# Antibody substitutions against a Streptomyces helix-turn-helix regulator

A surface that mixes charges with small polar groups is awkward to bind, because each group gives up water on burial and needs a suitable partner in return. The site on this Streptomyces HTH-type transcriptional regulator posed that problem, with arginines and glutamates lying among threonines, an asparagine and a few nonpolar side chains, across helices and loops.

Target sequence: MRTGSGALTASERRIVEPAAAGRTNTEIAGLLHLARRTVETHLTSAYRKLGIRGRAELPAALERPRSPALT

Starting antibody Fv: VH: EVQLQQSGPGLVKPSQTLSLTCAISGDSISSAGNFWNWIRQSPSRGLEWLGRTRYAVKWYNDYAVSVKSRITINPDTSKNQFSLQLNSVTPEDTAVYYCARGDGDLMQSSDNYLLDVWGQGTMVTVSS VL: QAVVTQPASVSGSPGQSITISCTGTSSDIDYLDYVSWYQQHPGKAPKLIIYEVSKRPSGISYRFSGSKSGNTASLTISGLQAEDEANYYCSSYYPEISFGGGTKVTVL

All structures and outcomes were obtained by computation, and none was measured in the laboratory. Numbering runs sequentially along each chain, without an antibody numbering scheme. Binder residues carry the prefix VH or VL, and residues without a prefix belong to the target. Each round was compared with the baseline, the best design up to that point. The first baseline was the starting Fv, which the model could not place reliably, so its contacts were unknown.

## The binding loops of VH and VL

Round 1 made two substitutions in CDR-H3, VH S109Y and VH D111N, replacing a small hydroxyl side chain with an aromatic one and neutralizing an acid. The pair was predicted to weaken binding. The variant had no reliable placement either, so the loss could not be traced to a contact, and the pair was dropped.

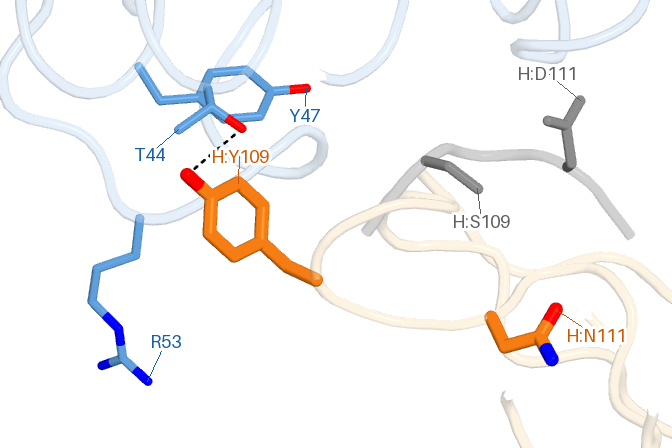
VH S109Y and VH D111N near T44, Y47 and R53, with the old binder laid onto the new pose, old side chains in gray, new ones in orange and target residues in blue. Throughout, dashed lines are the polar contacts of just the one model drawn; the description keeps to bonds found in a majority of the models.

Round 2 combined VH A32S in CDR-H1, VH R52G in CDR-H2 and VL Y34I in CDR-L1. By the model, this variant was less likely to bind. Its position remained uncertain. Removing two large side chains may have disturbed the loops, although no contact supported that inference.

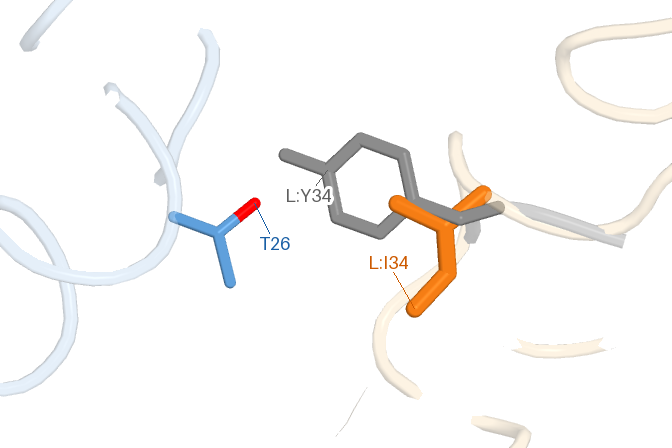
VL Y34I near T26, with the old binder overlaid on the new pose.

In round 3, VH R54L removed a positive charge from CDR-H2, and VH V57I added a carbon nearby. Together they were expected to hurt. The more hydrophobic loop found no convincing fit, and the starting Fv stayed as the baseline.

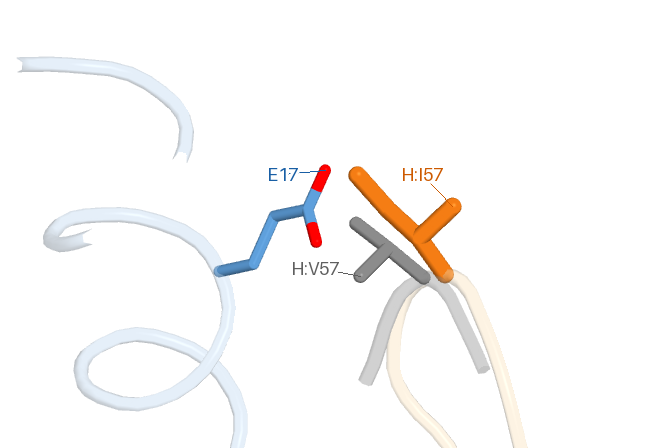
VH V57I near E17, with the old binder overlaid on the new pose.

Round 4 brought together VH R54P, VH S109G and, in CDR-L3, VL Y93F. Predicted binding weakened. Proline restricts a backbone and glycine loosens it, so loop shape may have changed, but there was no dependable structure against which to check this.

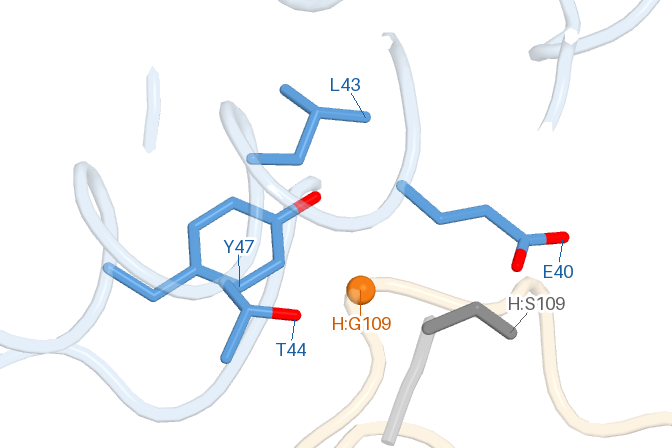
VH S109G beside E40, L43, T44 and Y47, with the old binder superimposed on the new pose.

Round 5 altered only the light chain, with VL D30T in CDR-L1 and VL Y93R and VL Y94F in CDR-L3. The model judged this combination less likely to bind. No clear interface formed, though making the chain more positive might have suited an arginine-rich surface poorly.

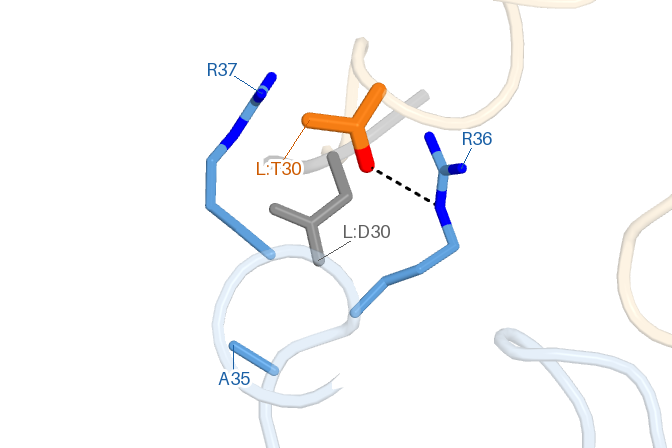
VL D30T with target residues A35, R36 and R37.

Round 6 paired VH S109F with VL D30T, adding an aromatic ring and removing an acid. Predicted binding was essentially unchanged, and the baseline was retained. The binder's position was still unresolved. The result suggested that VL D30T alone did not account for the previous loss.

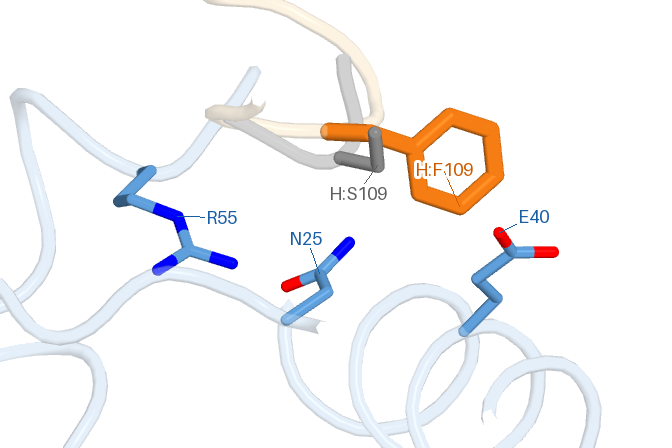
VH S109F with N25, E40 and R55.

Round 7 placed a positive charge in each third loop, through VH S109R and VL Y93K. These substitutions were expected to hurt binding. Repulsion from the target's arginines was plausible, but the model gave no firm arrangement in which to see it.

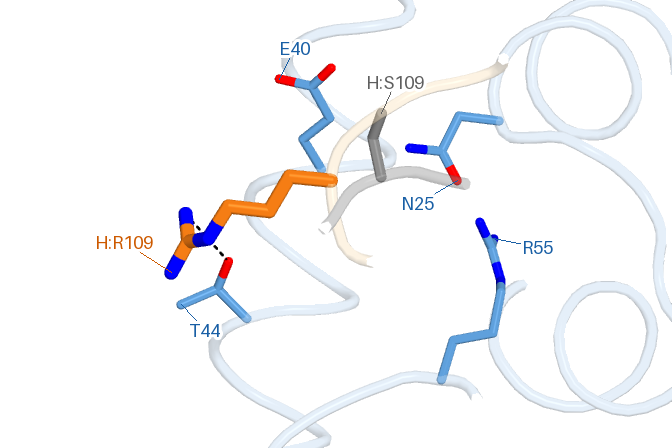
VH S109R among N25, E40, T44 and R55.

Round 8 shifted the charge the other way with VH R54S and VH S109D, accompanied by VL Y34P. The three together were predicted to weaken binding and were discarded. With no trustworthy contacts, their separate effects could not be distinguished.

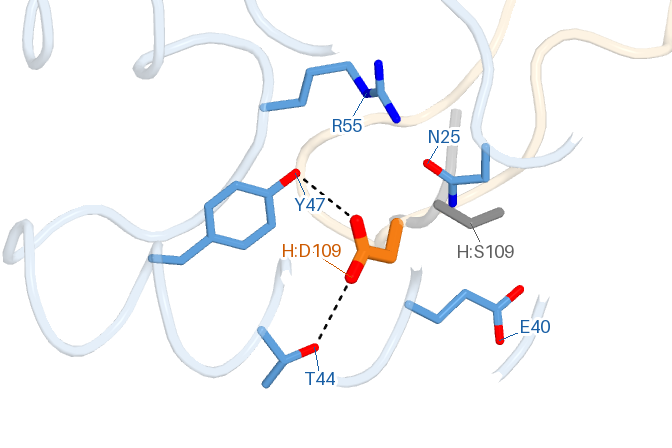
VH S109D among N25, E40, T44, Y47 and R55.

## The heavy-chain loops and their partners

Round 9 combined VH V57I with VH D111T, which replaced a carboxylate with a neutral, branched side chain. This Fv was less likely to bind, according to the model, and remained poorly placed. Both variants lacking the acid at VH 111 had now fallen short, although each carried another substitution.

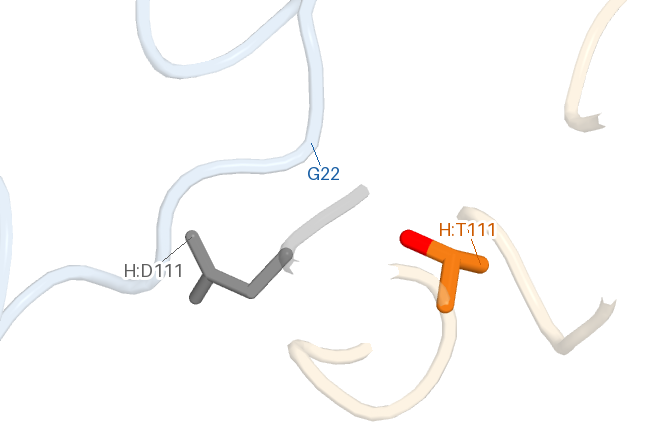
VH D111T near G22, with the old binder laid onto the new pose.

In round 10, VH R54T shortened and neutralized the CDR-H2 side chain, while VH Q108Y added an aromatic ring to CDR-H3. The prediction was for weaker binding. No reliable contacts were available to explain it.

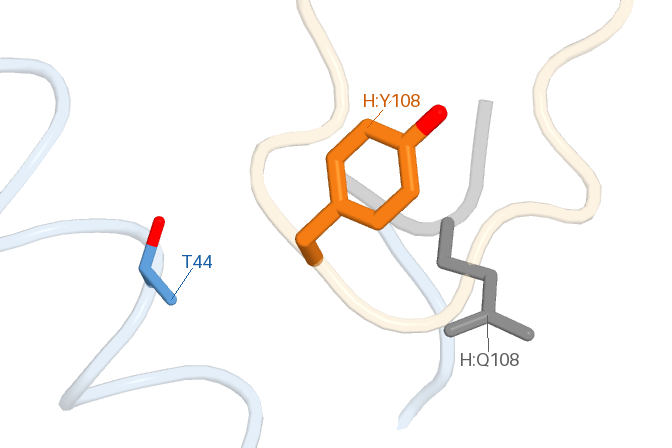
VH Q108Y near T44, with the old binder laid onto the new pose.

Round 11 tested VH R54H with VL Y34T, substituting smaller polar side chains for two large ones. The pair was expected to hurt, and again the binder did not settle. Every variant that replaced VH R54 or VL Y34 had done worse than the baseline, which hinted at roles for both without isolating either.

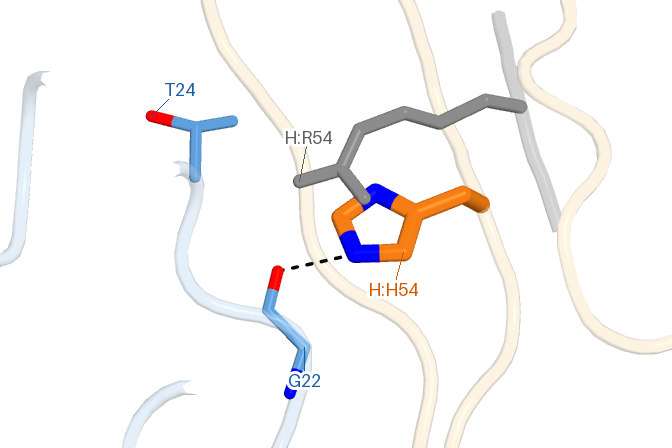
VH R54H with G22 and T24.

Round 12 enlarged an aromatic residue in CDR-H2 with VH Y60W and added an acid to CDR-H3 with VH S109D. Neither original residue had known contacts. The pair was predicted to strengthen binding greatly and became the baseline.

The model now placed the Fv on the target. VH W60 lay against G22 and R23, and VH D109 formed a salt bridge with R55. Glycine leaves the backbone exposed, so the broad indole ring probably suited that stretch of loop, while the carboxylate supplied a complementary charge elsewhere. Neither substitution could take sole credit. VH S109D had also been part of the loss in round 8, so any benefit from it apparently depended on the tryptophan or on keeping VH R54 and VL Y34.

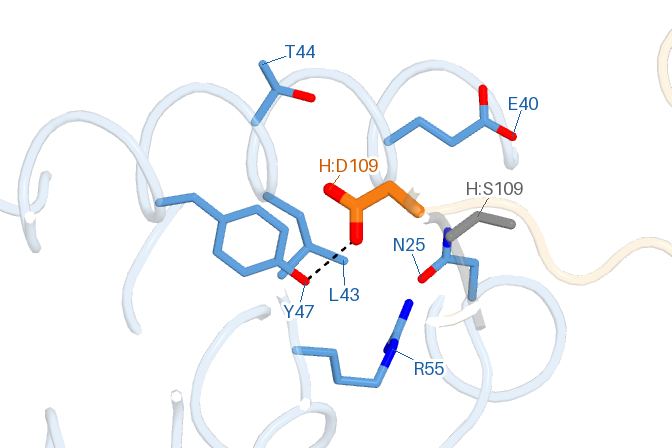
VH S109D with N25, E40, L43, T44, Y47 and R55.

## The surface around R36, E40 and R55

Round 13 introduced VH V57S, VL Y31F and VL Y34L. In the baseline, VH V57 rested on A21 and VL Y31 only grazed R36, whereas VL Y34 lay against R36 and hydrogen-bonded to E40. The variant was far less likely to bind, by the model, and was rejected.

The binder no longer had a dependable position. Leucine offered neither a flat ring for the arginine nor a hydroxyl for the glutamate, and serine was a poorer match than valine for the methyl group of A21. The loss of VL Y34 was a likely contributor, consistent with its earlier replacements by isoleucine, proline and threonine, but it was never changed alone.

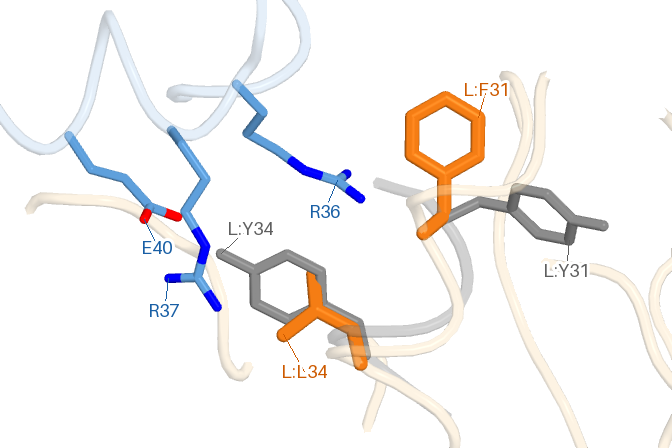
VL Y34L and VL Y31F near R36, R37 and E40, with the variant laid onto the earlier design's pose.

Round 14 changed CDR-L3 with VL Y93S and VL P95K. The tyrosine had packed against T26, and the proline had no consistent contact with the target. These substitutions were expected to help, and both were carried forward.

The backbone of VL S93 hydrogen-bonded to R36, while VL K95 made no lasting contact. Removing a bulky ring and a rigid proline may have let the loop sit more favorably. Because the new bond came from the main chain, it did not show that the serine hydroxyl mattered.

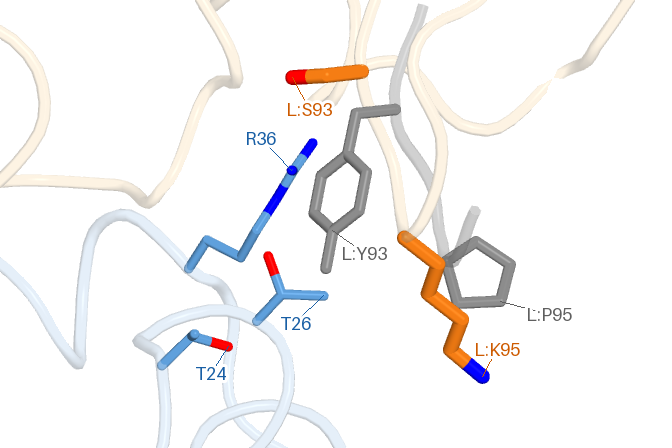
VL Y93S and VL P95K with T24, T26 and R36.

Round 15 added opposite charges through VH S110E and VL S93R. VH S110 had lightly brushed N25 and E40, and VL S93 had held its backbone bond to R36. Predicted binding weakened sharply, so the baseline stood.

Both new residues nevertheless formed salt bridges, VH E110 with R55, against which it also packed, and VL R93 with E40. VL R93 kept the backbone bond but brought its positive charge close to R36, and VH D109 now sat near the like-charged E40. The salt bridges from VL D30 to R36 and from VL E52 to R37 disappeared, as did the packing of VL Y34 on R37. The new ion pairs probably came at the cost of a better overall arrangement.

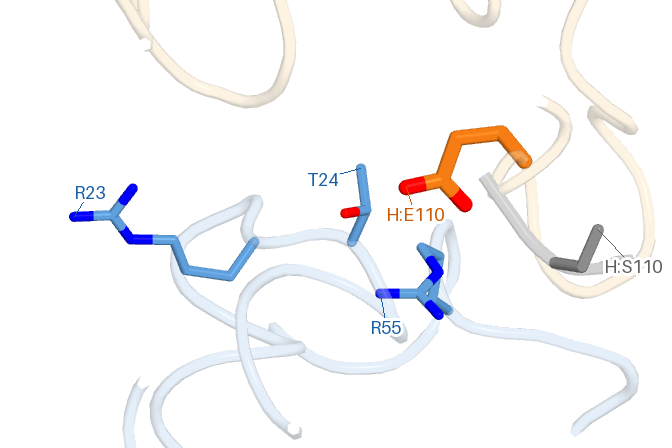
VH S110E near R23, T24 and R55, with the old binder overlaid on the new pose.

Round 16 trimmed three side chains with VH D103G, VH N112G and VL Y31A. The two CDR-H3 residues had no persistent target contacts, and VL Y31 made only a glancing one with R36. The set was predicted to strengthen binding and was kept.

The glycines made no regular contact, VL A31 still just reached R36, and VH D111 lost its packing on T26 while remaining hydrogen-bonded to it. These contacts did not explain the gain. The glycines may have allowed CDR-H3 to adopt a less strained shape.

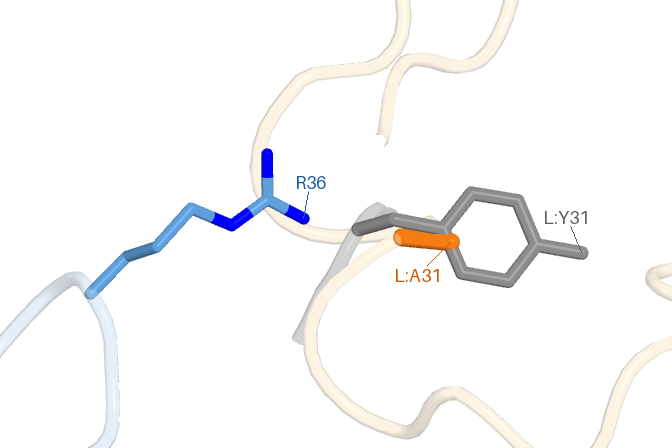
VL Y31A beside R36.

## The assembled interface

The best design came from round 16. It carried VH Y60W, VH D103G, VH S109D and VH N112G, together with VL Y31A, VL Y93S and VL P95K. By the model it was far more likely to bind than the starting Fv, although confidence in its interface was only moderate.

Final Fv: VH: EVQLQQSGPGLVKPSQTLSLTCAISGDSISSAGNFWNWIRQSPSRGLEWLGRTRYAVKWWNDYAVSVKSRITINPDTSKNQFSLQLNSVTPEDTAVYYCARGGGDLMQDSDGYLLDVWGQGTMVTVSS VL: QAVVTQPASVSGSPGQSITISCTGTSSDIDALDYVSWYQQHPGKAPKLIIYEVSKRPSGISYRFSGSKSGNTASLTISGLQAEDEANYYCSSSYKEISFGGGTKVTVL

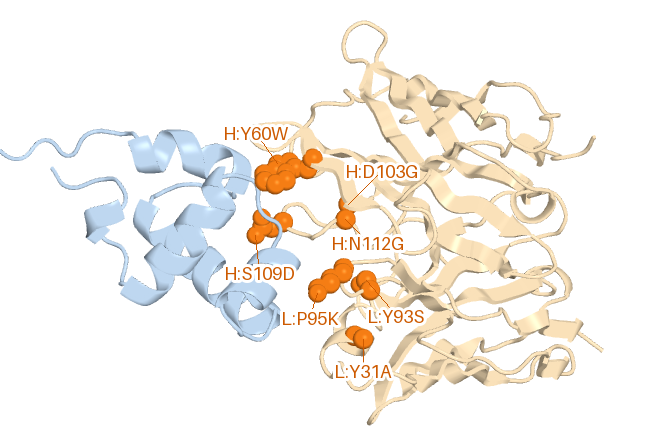
The whole final complex, with the target in pale blue, the binder in pale orange and side chains that differ from the start as orange spheres.

Along the stretch from A21 to E27, the predictions favored nonpolar cover combined with specific polar partners. VH V57 rested on A21, VH A56 on G22, VH W60 on G22 and R23, VH F35 on T24 and VL Y94 on T26. VH R54 paired with E27 and bonded to the G22 backbone. VH D111 hydrogen-bonded to T26 and to the backbone of N25 and T26, and VH Y113 also bonded to T26. One possible weakness remained in framework residue VH D62, which lay near the like-charged E27.

For three of the target's arginines, the predictions favored acids, with VH D109 at R55, VL D30 at R36 and VL E52 at R37. VH D109 also bonded to Y47, and VL Y34 supplied a ring against R36 and a hydroxyl for E40. Small residues were accommodated at VL 31, VL 93, VH 103 and VH 112. The predictions disfavored combinations that replaced VH R54, VH D111 or VL Y34, put a positive charge at VL 93, or gained salt bridges by crowding like charges and displacing existing pairs. Since substitutions were always tested in groups, these preferences were firmer for combinations than for single residues.